The site on this HEPN AbiU2-like domain-containing protein from Pseudomonadota poses a mixed chemical problem. Its largely helical surface combines aromatic rings, methionines and alanines with acidic and basic side chains, so a binder has to cover nonpolar area without stranding charges away from water. The binder here is a helical minibinder of 74 residues. Every structure and outcome below is a model's prediction, not an experimental measurement.

Target sequence: MTTLSFENRDMLYSLSWYMSARQTALRAALSFRTQLSVTDQMDMRLHYSGYFLNLVAATELFRETTSVQPSTFETQLYSRLVFDGFQDGEANYSYIRELRNAVVHRGLNITSALHIDGNFPMVLAEPKVQNQSRKKTFVAFDKYLLHIIEKCESVVGLVMLDCLNAAGIFEAAVDVEATAAEYRDAIKQSHAMPDFAKAMALATEFKPEWAEAAHGSAMTKLREALAPCNATKPSLS

Starting binder: GLLVRELAGEIADLAEMRALYDRAKAKGDPPDESSDDFLQLMAQSLQALVQAGDTPRDYNRYLAYLFGFLEVNA

Predicted complex (target, then binder):
């Protein structure tokens, strides 16, 4: 009950943020049509890059905070991130991690090559990425970046969801006393809340049903964040 | 970001929050926790708390407090 299987409830709030942010980035990336202004090209680059930055950050957070269960997430991810002609899930995951690293550390423009499909810019995936030392090379598991994204969306959030379900996260009872203590500390430390409002909030009982509703809202938001995004080329129909 | 700044701008109306507080206190001390003035002051206070969330973790945690409060008291 009070022992959430991941041992760090705060991880779930961060996970929800990163996975939601990748959804926003993908929706923005899919909005571009020909003809692309210079500004459009810059924004498109930022949004596609943002997708991988947030997705990979979410996977790294998940790996870091599941020390009791790190092999479970990695094992599930590597076994499921496999595709026809690309059966090495660890290599496929390494490709997206090193793609992110190339963006962050080496300034890679992952949208520099594209094919126009009707009025939609179908970005070509970087065929190979290397780690920092250039001793390892990882191969893209699809020709088009959007198909790589679609493949990631078919797996990553669902693996996270399965791991959280297996750990009983969504069935765990809320620790009302711990929640109330955290709430009170947050009120005391707020620099944005006026003193009279702090005094009133601290004099008010933090009711168990508020803690339960707050937890339920957070879990609903987490489930929505982990859901696959639609990565298919947008349709007007 | 831009959304956080917009929320902070709207929540920082100290005169409105003071008026809600004074009306709630005038009706009872301690204020009736089911009164509209109290509920609106608490909602605005929790919105101010969200503005103080410096990290993705804290922002989402404080947002959960706000929506949980609103769900119960709406």
């Amino acid at each position: 009950m009070t022992t959430l299987s991941f041992e760090n409830r705060d991880m779930l709030y961060s996970l929800s943020w990163y996975m939601s942010a990748r959804q926003t980035a993908l929706r923005a990336a899919l909005s571009f049509r020909t003809q692309l202004s210079v500004t459009d090209q810059m924004d498109m680059r930022l949004h596609y890059s943002g997708y991988f930055l947030n997705l990979v950050a979410a996977t790294e957070l998940f790996r870091e905070t599941t020390s009791v269960q790190p092999s479970t997430f990695e094992t599930q991810l590597y076994s499921r991130l496999v595709f026809d002609g690309f059966q090495d899930g660890e290599a496929n995951y390494s490709y997206i991690r090193e793609l992110r690293n190339a963006v962050v550390h080496r300034g890679l423009n992952i949208t520099s090559a594209l094919h126009i499909d009707g009025n939609f810019p179908m970005v070509l995936a970087e065929p190979k990425v290397q780690n920092q030392s250039r001793k390892k090379t990882f191969v893209a598991f699809d020709k088009y970046l959007l198909h790589i994204i679609e493949k990631c969306e078919s797996v990553v959030g669902l693996v996270m969801l399965d791991c959280l379900n297996a750990a009983g996260i969504f069935e765990a009872a809320v620790d009302v006393e711990a929640t109330a203590a955290e709430y009170r500390d947050a009120i005391k430390q707020s620099h944005a809340m006026p003193d009279f409002a702090k005094a009133m909030a601290l004099a008010t009982e933090f009711k168990p049903e508020w803690a339960e509703a707050a937890h339920g809202s957070a879990m609903t938001k987490l489930r929505e964040a982990l859901a696959p995004c639609n990565a298919t080329k947008p349709s007007l129909s | 970001g831009l959304l956080v700044r917009e929320l902070a701008g709207e929540i920082a109306d100290l005169a409105e929050m003071r008026a809600l507080y004074d009306r709630a206190k005038a009706k009872g001390d301690p204020p009736d926790e089911s009164s509209d003035d109290f509920l609106q002051l608490m909602a605005q206070s929790l919105q101010a708390l969200v503005q103080a969330g410096d990290t993705p973790r804290d922002y989402n945690r404080y947002l959960a407090y706000l929506f949980g409060f609103l769900e119960v008291n709406a």

Each candidate is compared with its parent, the best design up to that point.

## Candidate 1: S45F+G68V

The predicted effect of S45F+G68V on affinity is strongly detrimental, so the starting design remains the parent. Binder S45 in helix 2 rests against target M193, while G68 in helix 3 grazes target W210, A213 and A214. The candidate cannot be placed reliably on the target. Both substitutions add bulk where space may be short, but either could be responsible.

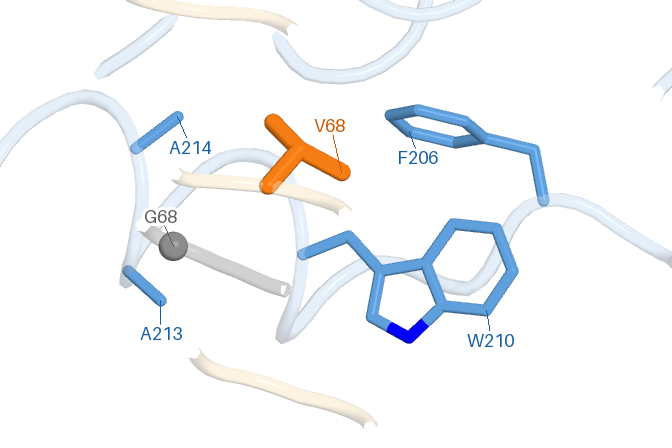
G68V beside target F206, W210, A213 and A214, with the old residue in gray, the new one in orange and target residues in blue. Only one of the repeated predictions is pictured each time, with dashes for its possible hydrogen bonds; a bond that most other predictions lack is treated as absent in the text.

## Candidate 2: L49Y

Introduced into this binder, L49Y is a major setback for predicted binding and is dropped. The helix 2 leucine contacts target A186, and no dependable complex emerges with tyrosine. A longer, rigid ring with a polar tip plausibly fits poorly against this small nonpolar residue.

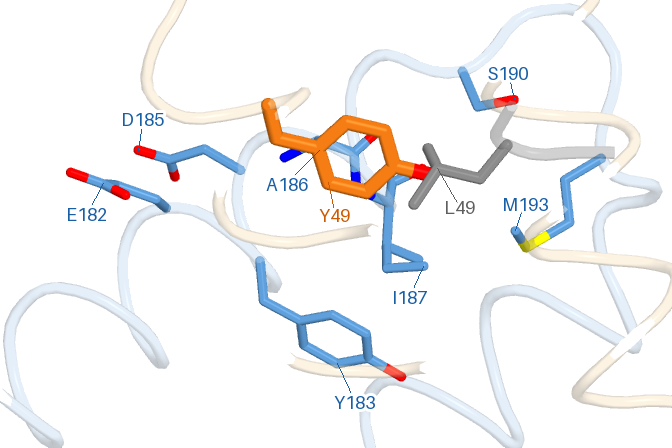
L49Y overlaid on the parent's pose, among target E182, Y183, A186, I187, S190 and M193.

## Candidate 3: R57A+R61K

What is modeled here is R57A+R61K, and it appears to enhance binding. In helix 3, binder A57 still touches target D10 but gives up arginine's salt bridge to it. K61 keeps the contact with target Y13 and forms a salt bridge with target E182, although it also lies against the like-charged target R9. Binder P56 gains contact with target S14.

This comparison alone cannot divide the credit. Both substitutions pass into the new parent.

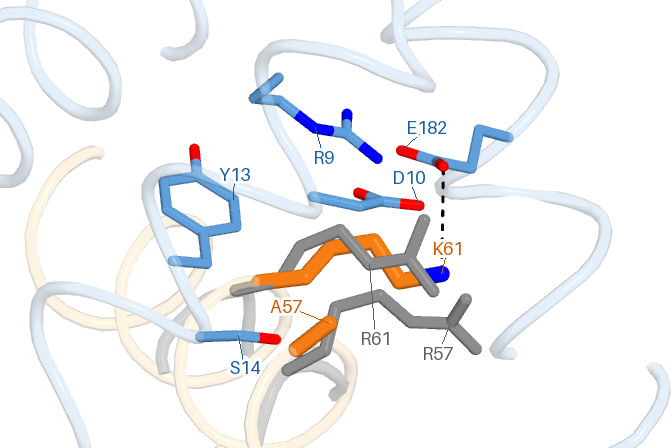
R57A+R61K with target R9, D10, Y13, S14 and E182.

## Candidate 4: F38R

If F38R is applied, binding is expected to fall sharply, so the parent keeps F38. This helix 2 ring lies against target M200 and T204. Arginine still reaches M200 and hydrogen bonds to T204, but the salt bridge from binder E33 to target K207 disappears. The new hydrogen bond probably cannot repay that loss and the cost of putting a charge on a largely nonpolar patch.

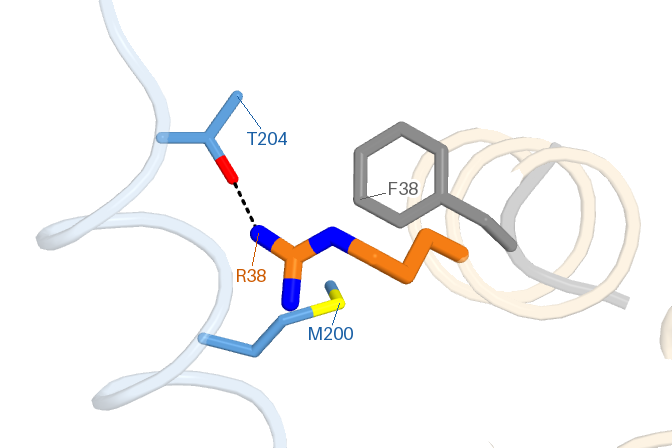
F38R next to target M200 and T204.

## Candidate 5: V72F

The computed effect of V72F on affinity is severely detrimental, and valine stays. Near the end of helix 3, it touches target E209 and W210. The phenylalanine candidate has no trustworthy bound structure, so crowding by the larger ring is only an inference.

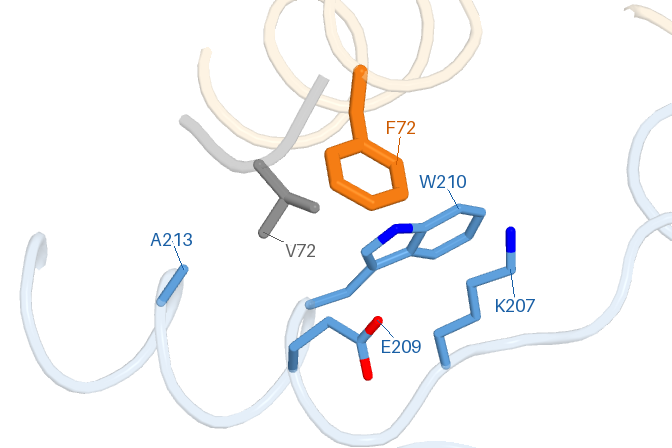
V72F superimposed on the parent's pose, near target K207, E209, W210 and A213.

## Candidate 6: E33V

In this binder, E33V is a large predicted setback and is not kept. Binder E33 sits in a loop and forms a salt bridge with target K207, which valine cannot do. The candidate's placement is uncertain, but the result suggests that this pairing matters. A branched hydrophobic residue might also disturb the loop itself.

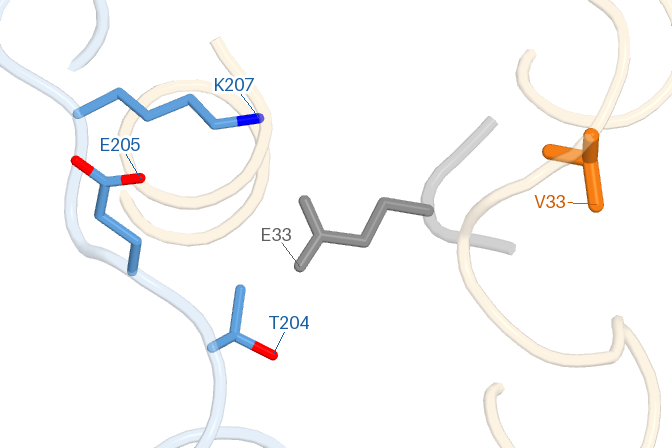
E33V laid onto the parent's pose, with target T204, E205 and K207.

## Candidate 7: L14A+Y65L

Modeled together, L14A+Y65L appear to leave binding about the same, and the parent stands. In helix 1, alanine only brushes target P194 and F196, which leucine covers. In helix 3, L65 loses tyrosine's hydrogen bond to target E182, keeps target Y183, and adds target F206, W210 and A214. Binder P56 loses contact with target S14. Both substitutions may be harmless, or a gain at one may offset a loss at the other.

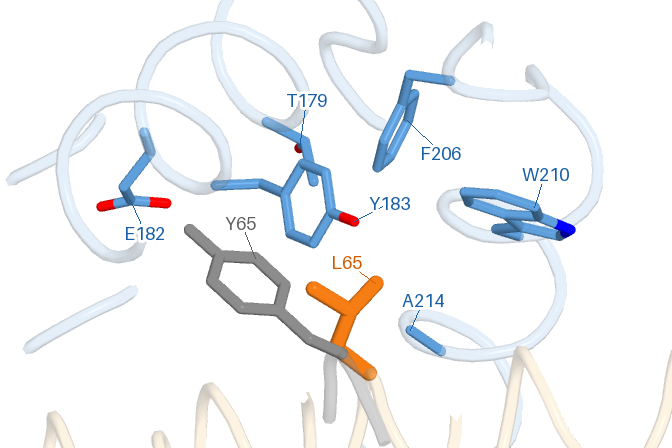
Y65L among target T179, E182, Y183, F206, W210 and A214.

## Candidate 8: F38W

With F38W applied, predicted binding stays roughly flat, so the parent is unchanged. Tryptophan meets target M200 and T204 just as phenylalanine does. Taken with F38R, this suggests that the patch suits a large hydrophobic side chain but has little more to offer a bigger ring.

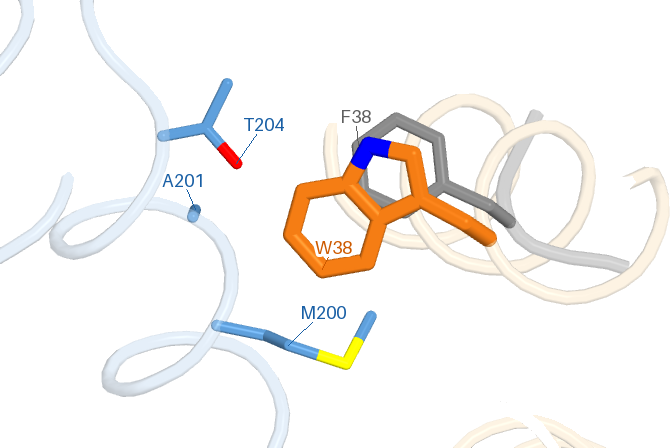
F38W beside target M200, A201 and T204.

## Candidate 9: N60E+Y65T

The expected effect of N60E+Y65T on affinity is strongly detrimental, and neither substitution is retained. In the parent's helix 3, N60 lies against target Y13 and hydrogen bonds to its backbone and to target K221. Binder Y65 engages target E182 and Y183.

No reliable complex is available for the candidate. Glutamate lacks asparagine's side-chain hydrogen bond donor, and threonine offers much less surface than tyrosine, so either change could do the damage.

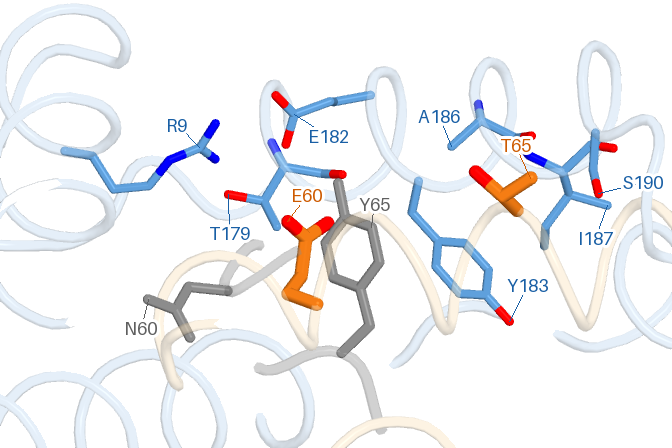
N60E+Y65T overlaid on the parent's pose, with target R9, T179, E182, Y183 and A186.

## Candidate 10: Y65R

Introduced alone, Y65R is a major setback for modeled binding and is discarded. Arginine might look like a partner for target E182, tyrosine's hydrogen bond partner, yet the candidate finds no convincing binding mode. Tyrosine also rests on target Y183, and a charge is probably costly in those aromatic surroundings.

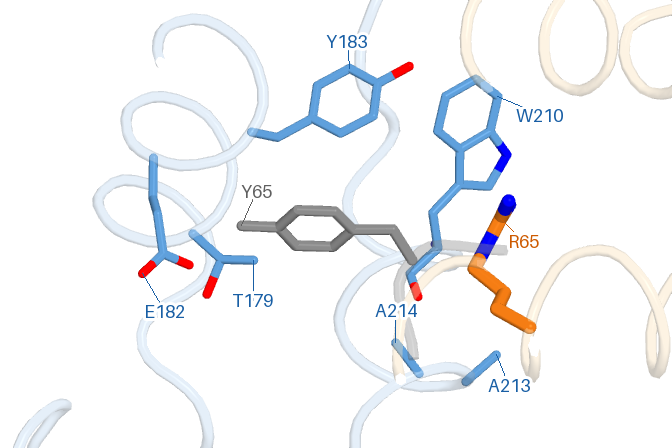
Y65R placed on the parent's pose, among target E182, Y183, W210 and A214.

## Candidate 11: L49Y

L49Y is modeled again, now alongside R57A+R61K, and it appears to impair binding severely. The parent's leucine touches target A186 and M193, while the tyrosine candidate again cannot be positioned with confidence. Seeing this in both backgrounds supports a local problem of fit. Leucine stays.

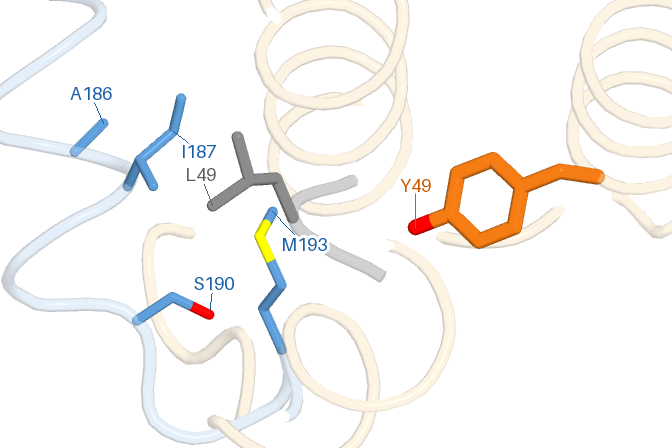
L49Y superimposed on the parent's pose, beside target A186, I187, S190 and M193.

## Candidate 12: A57Y

If A57Y is applied, binding is predicted to drop steeply, so alanine remains. It sits against target D10, and no credible complex shows where tyrosine would go. Size alone is an incomplete explanation, since the starting design accommodates arginine here. A flexible, positive chain may adapt to the aspartate where a rigid ring cannot.

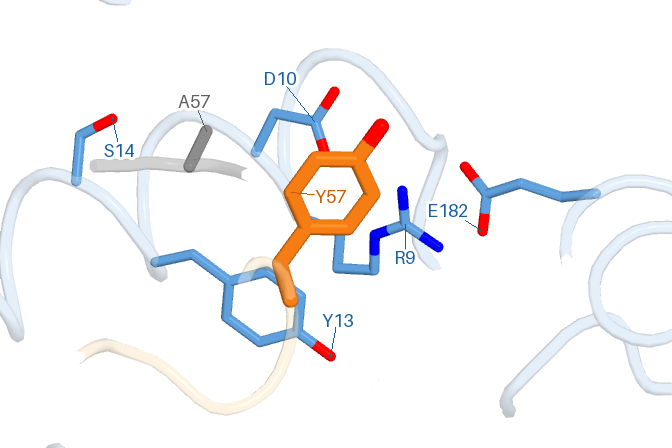
A57Y laid onto the parent's pose, near target R9, D10, Y13, S14 and E182.

## Candidate 13: Y65F

Essentially no effect on affinity is expected from Y65F, and the parent keeps tyrosine. Removing the hydroxyl removes the hydrogen bond to target E182, but the ring contacts target E182, Y183 and F206. Binder L46 loses touch with target Y183. Together with the leucine, threonine and arginine candidates, this suggests that hydrophobic bulk matters more at position 65 than hydrogen bonding.

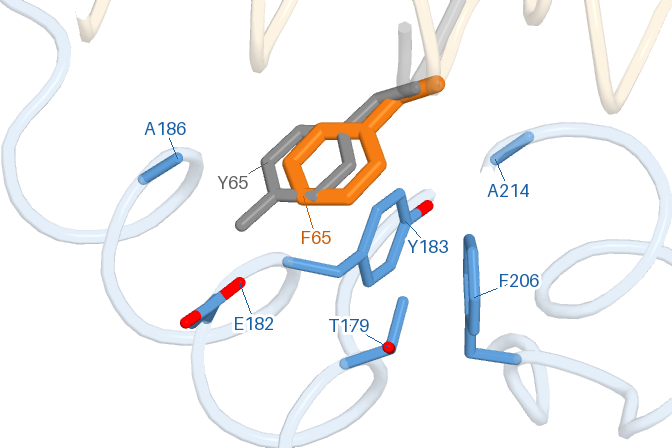
Y65F with target T179, E182, Y183, A186, F206 and A214.

## Candidate 14: K61R

Introduced into the parent, K61R is an improvement for predicted binding and is carried forward. The restored arginine gives up lysine's salt bridge with target E182 for one with target D10, lies against target F6 and Y13, and avoids the close approach to target R9. Binder N60 gains packing against target K221. These changes apparently outweigh binder D58 coming near the like-charged target D10, and binder P56 parting from target S14.

The new parent differs from the start only by R57A, which isolates that substitution as the helpful part of candidate 3. Alanine may leave target D10 free to pair with binder R61.

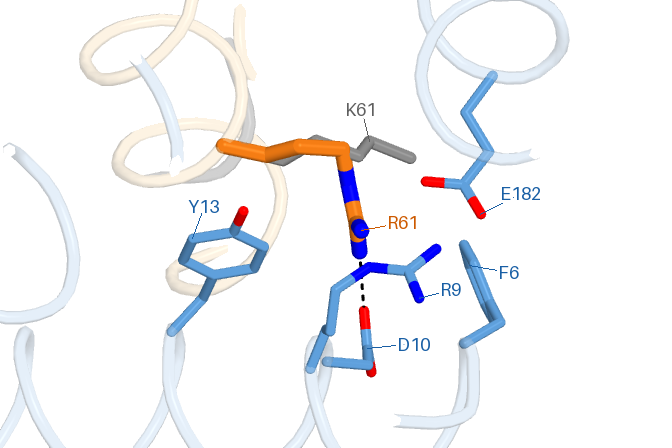
K61R among target F6, R9, D10, Y13 and E182.

## Candidate 15: L14E

The substitution modeled here is L14E, and it appears to leave binding largely unaffected, so it is not adopted. Glutamate keeps leucine's contacts with target P194 and F196, presumably through its methylene groups while the carboxylate stays in water. This agrees with the tolerance for alanine in candidate 7.

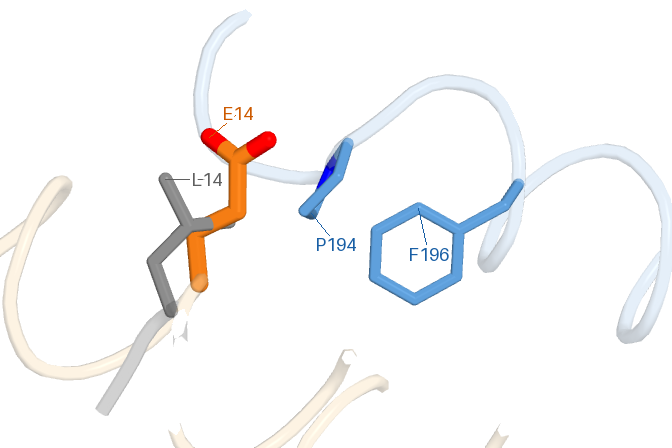
L14E against target P194 and F196.

## Candidate 16: A52S

If A52S is applied, predicted binding goes up, and this candidate becomes the parent. The helix 2 alanine makes only glancing contact with target A192. Serine sits against target S190 and hydrogen bonds to it and to the backbone of target H191 and A192. Binder A48 and L49 gain contact with target M193, and L49 also reaches target I187, while binder N60 loses its packing against target K221. The small hydroxyl seems to satisfy the target loop's polar groups and help seat the neighboring hydrophobic residues.

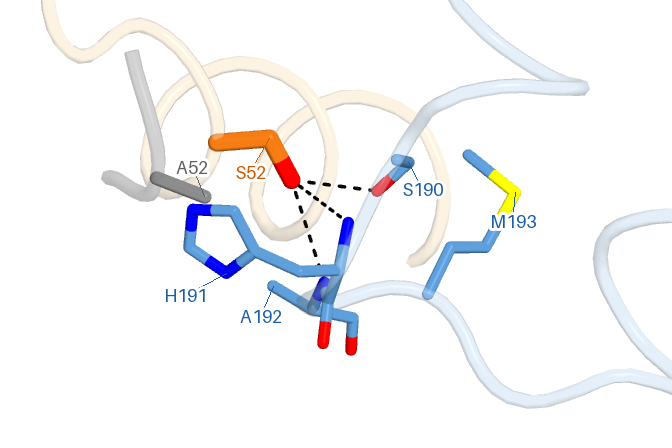
A52S beside target S190, H191, A192 and M193.

## The best design and what the target wants

The best design is candidate 16, which carries A52S+R57A relative to the start and is predicted to bind far better than that design.

Final binder: GLLVRELAGEIADLAEMRALYDRAKAKGDPPDESSDDFLQLMAQSLQALVQSGDTPADYNRYLAYLFGFLEVNA

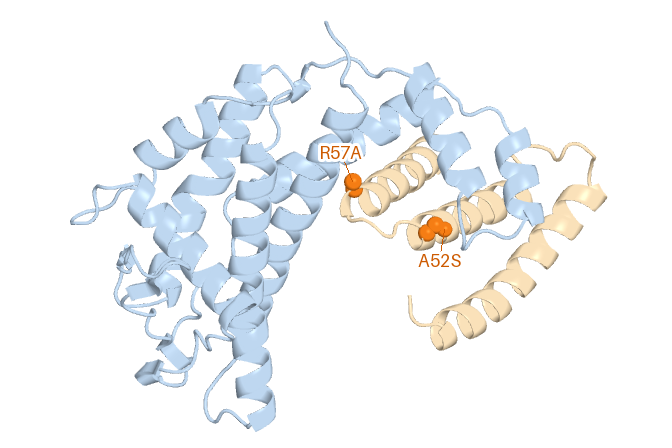
The whole final complex, with the target in pale blue, the binder in pale orange and the side chains changed by A52S+R57A as orange spheres.

The predictions favor a closely fitted hydrophobic center. That means phenylalanine or tryptophan at binder position 38 against target M200 and T204, leucine at 49 against target A186, I187 and M193, and a sizable uncharged residue at 65 against target Y183. Tyrosine and phenylalanine both serve at 65, and leucine probably does too. Helix 1 covers target P194 and F196, though its position 14 is permissive.

Around that center, they favor specific polar partners: binder S52 for the target loop from S190 to A192, binder E33 for target K207, and binder R61 for target D10, with a small alanine at 57.

They disfavor arginine at binder positions 38 and 65, tyrosine at 49 and 57, phenylalanine at 72 and valine at 33. Keeping binder S45 and G68 small and retaining N60 against target Y13 also looks prudent, although that evidence comes only from paired substitutions.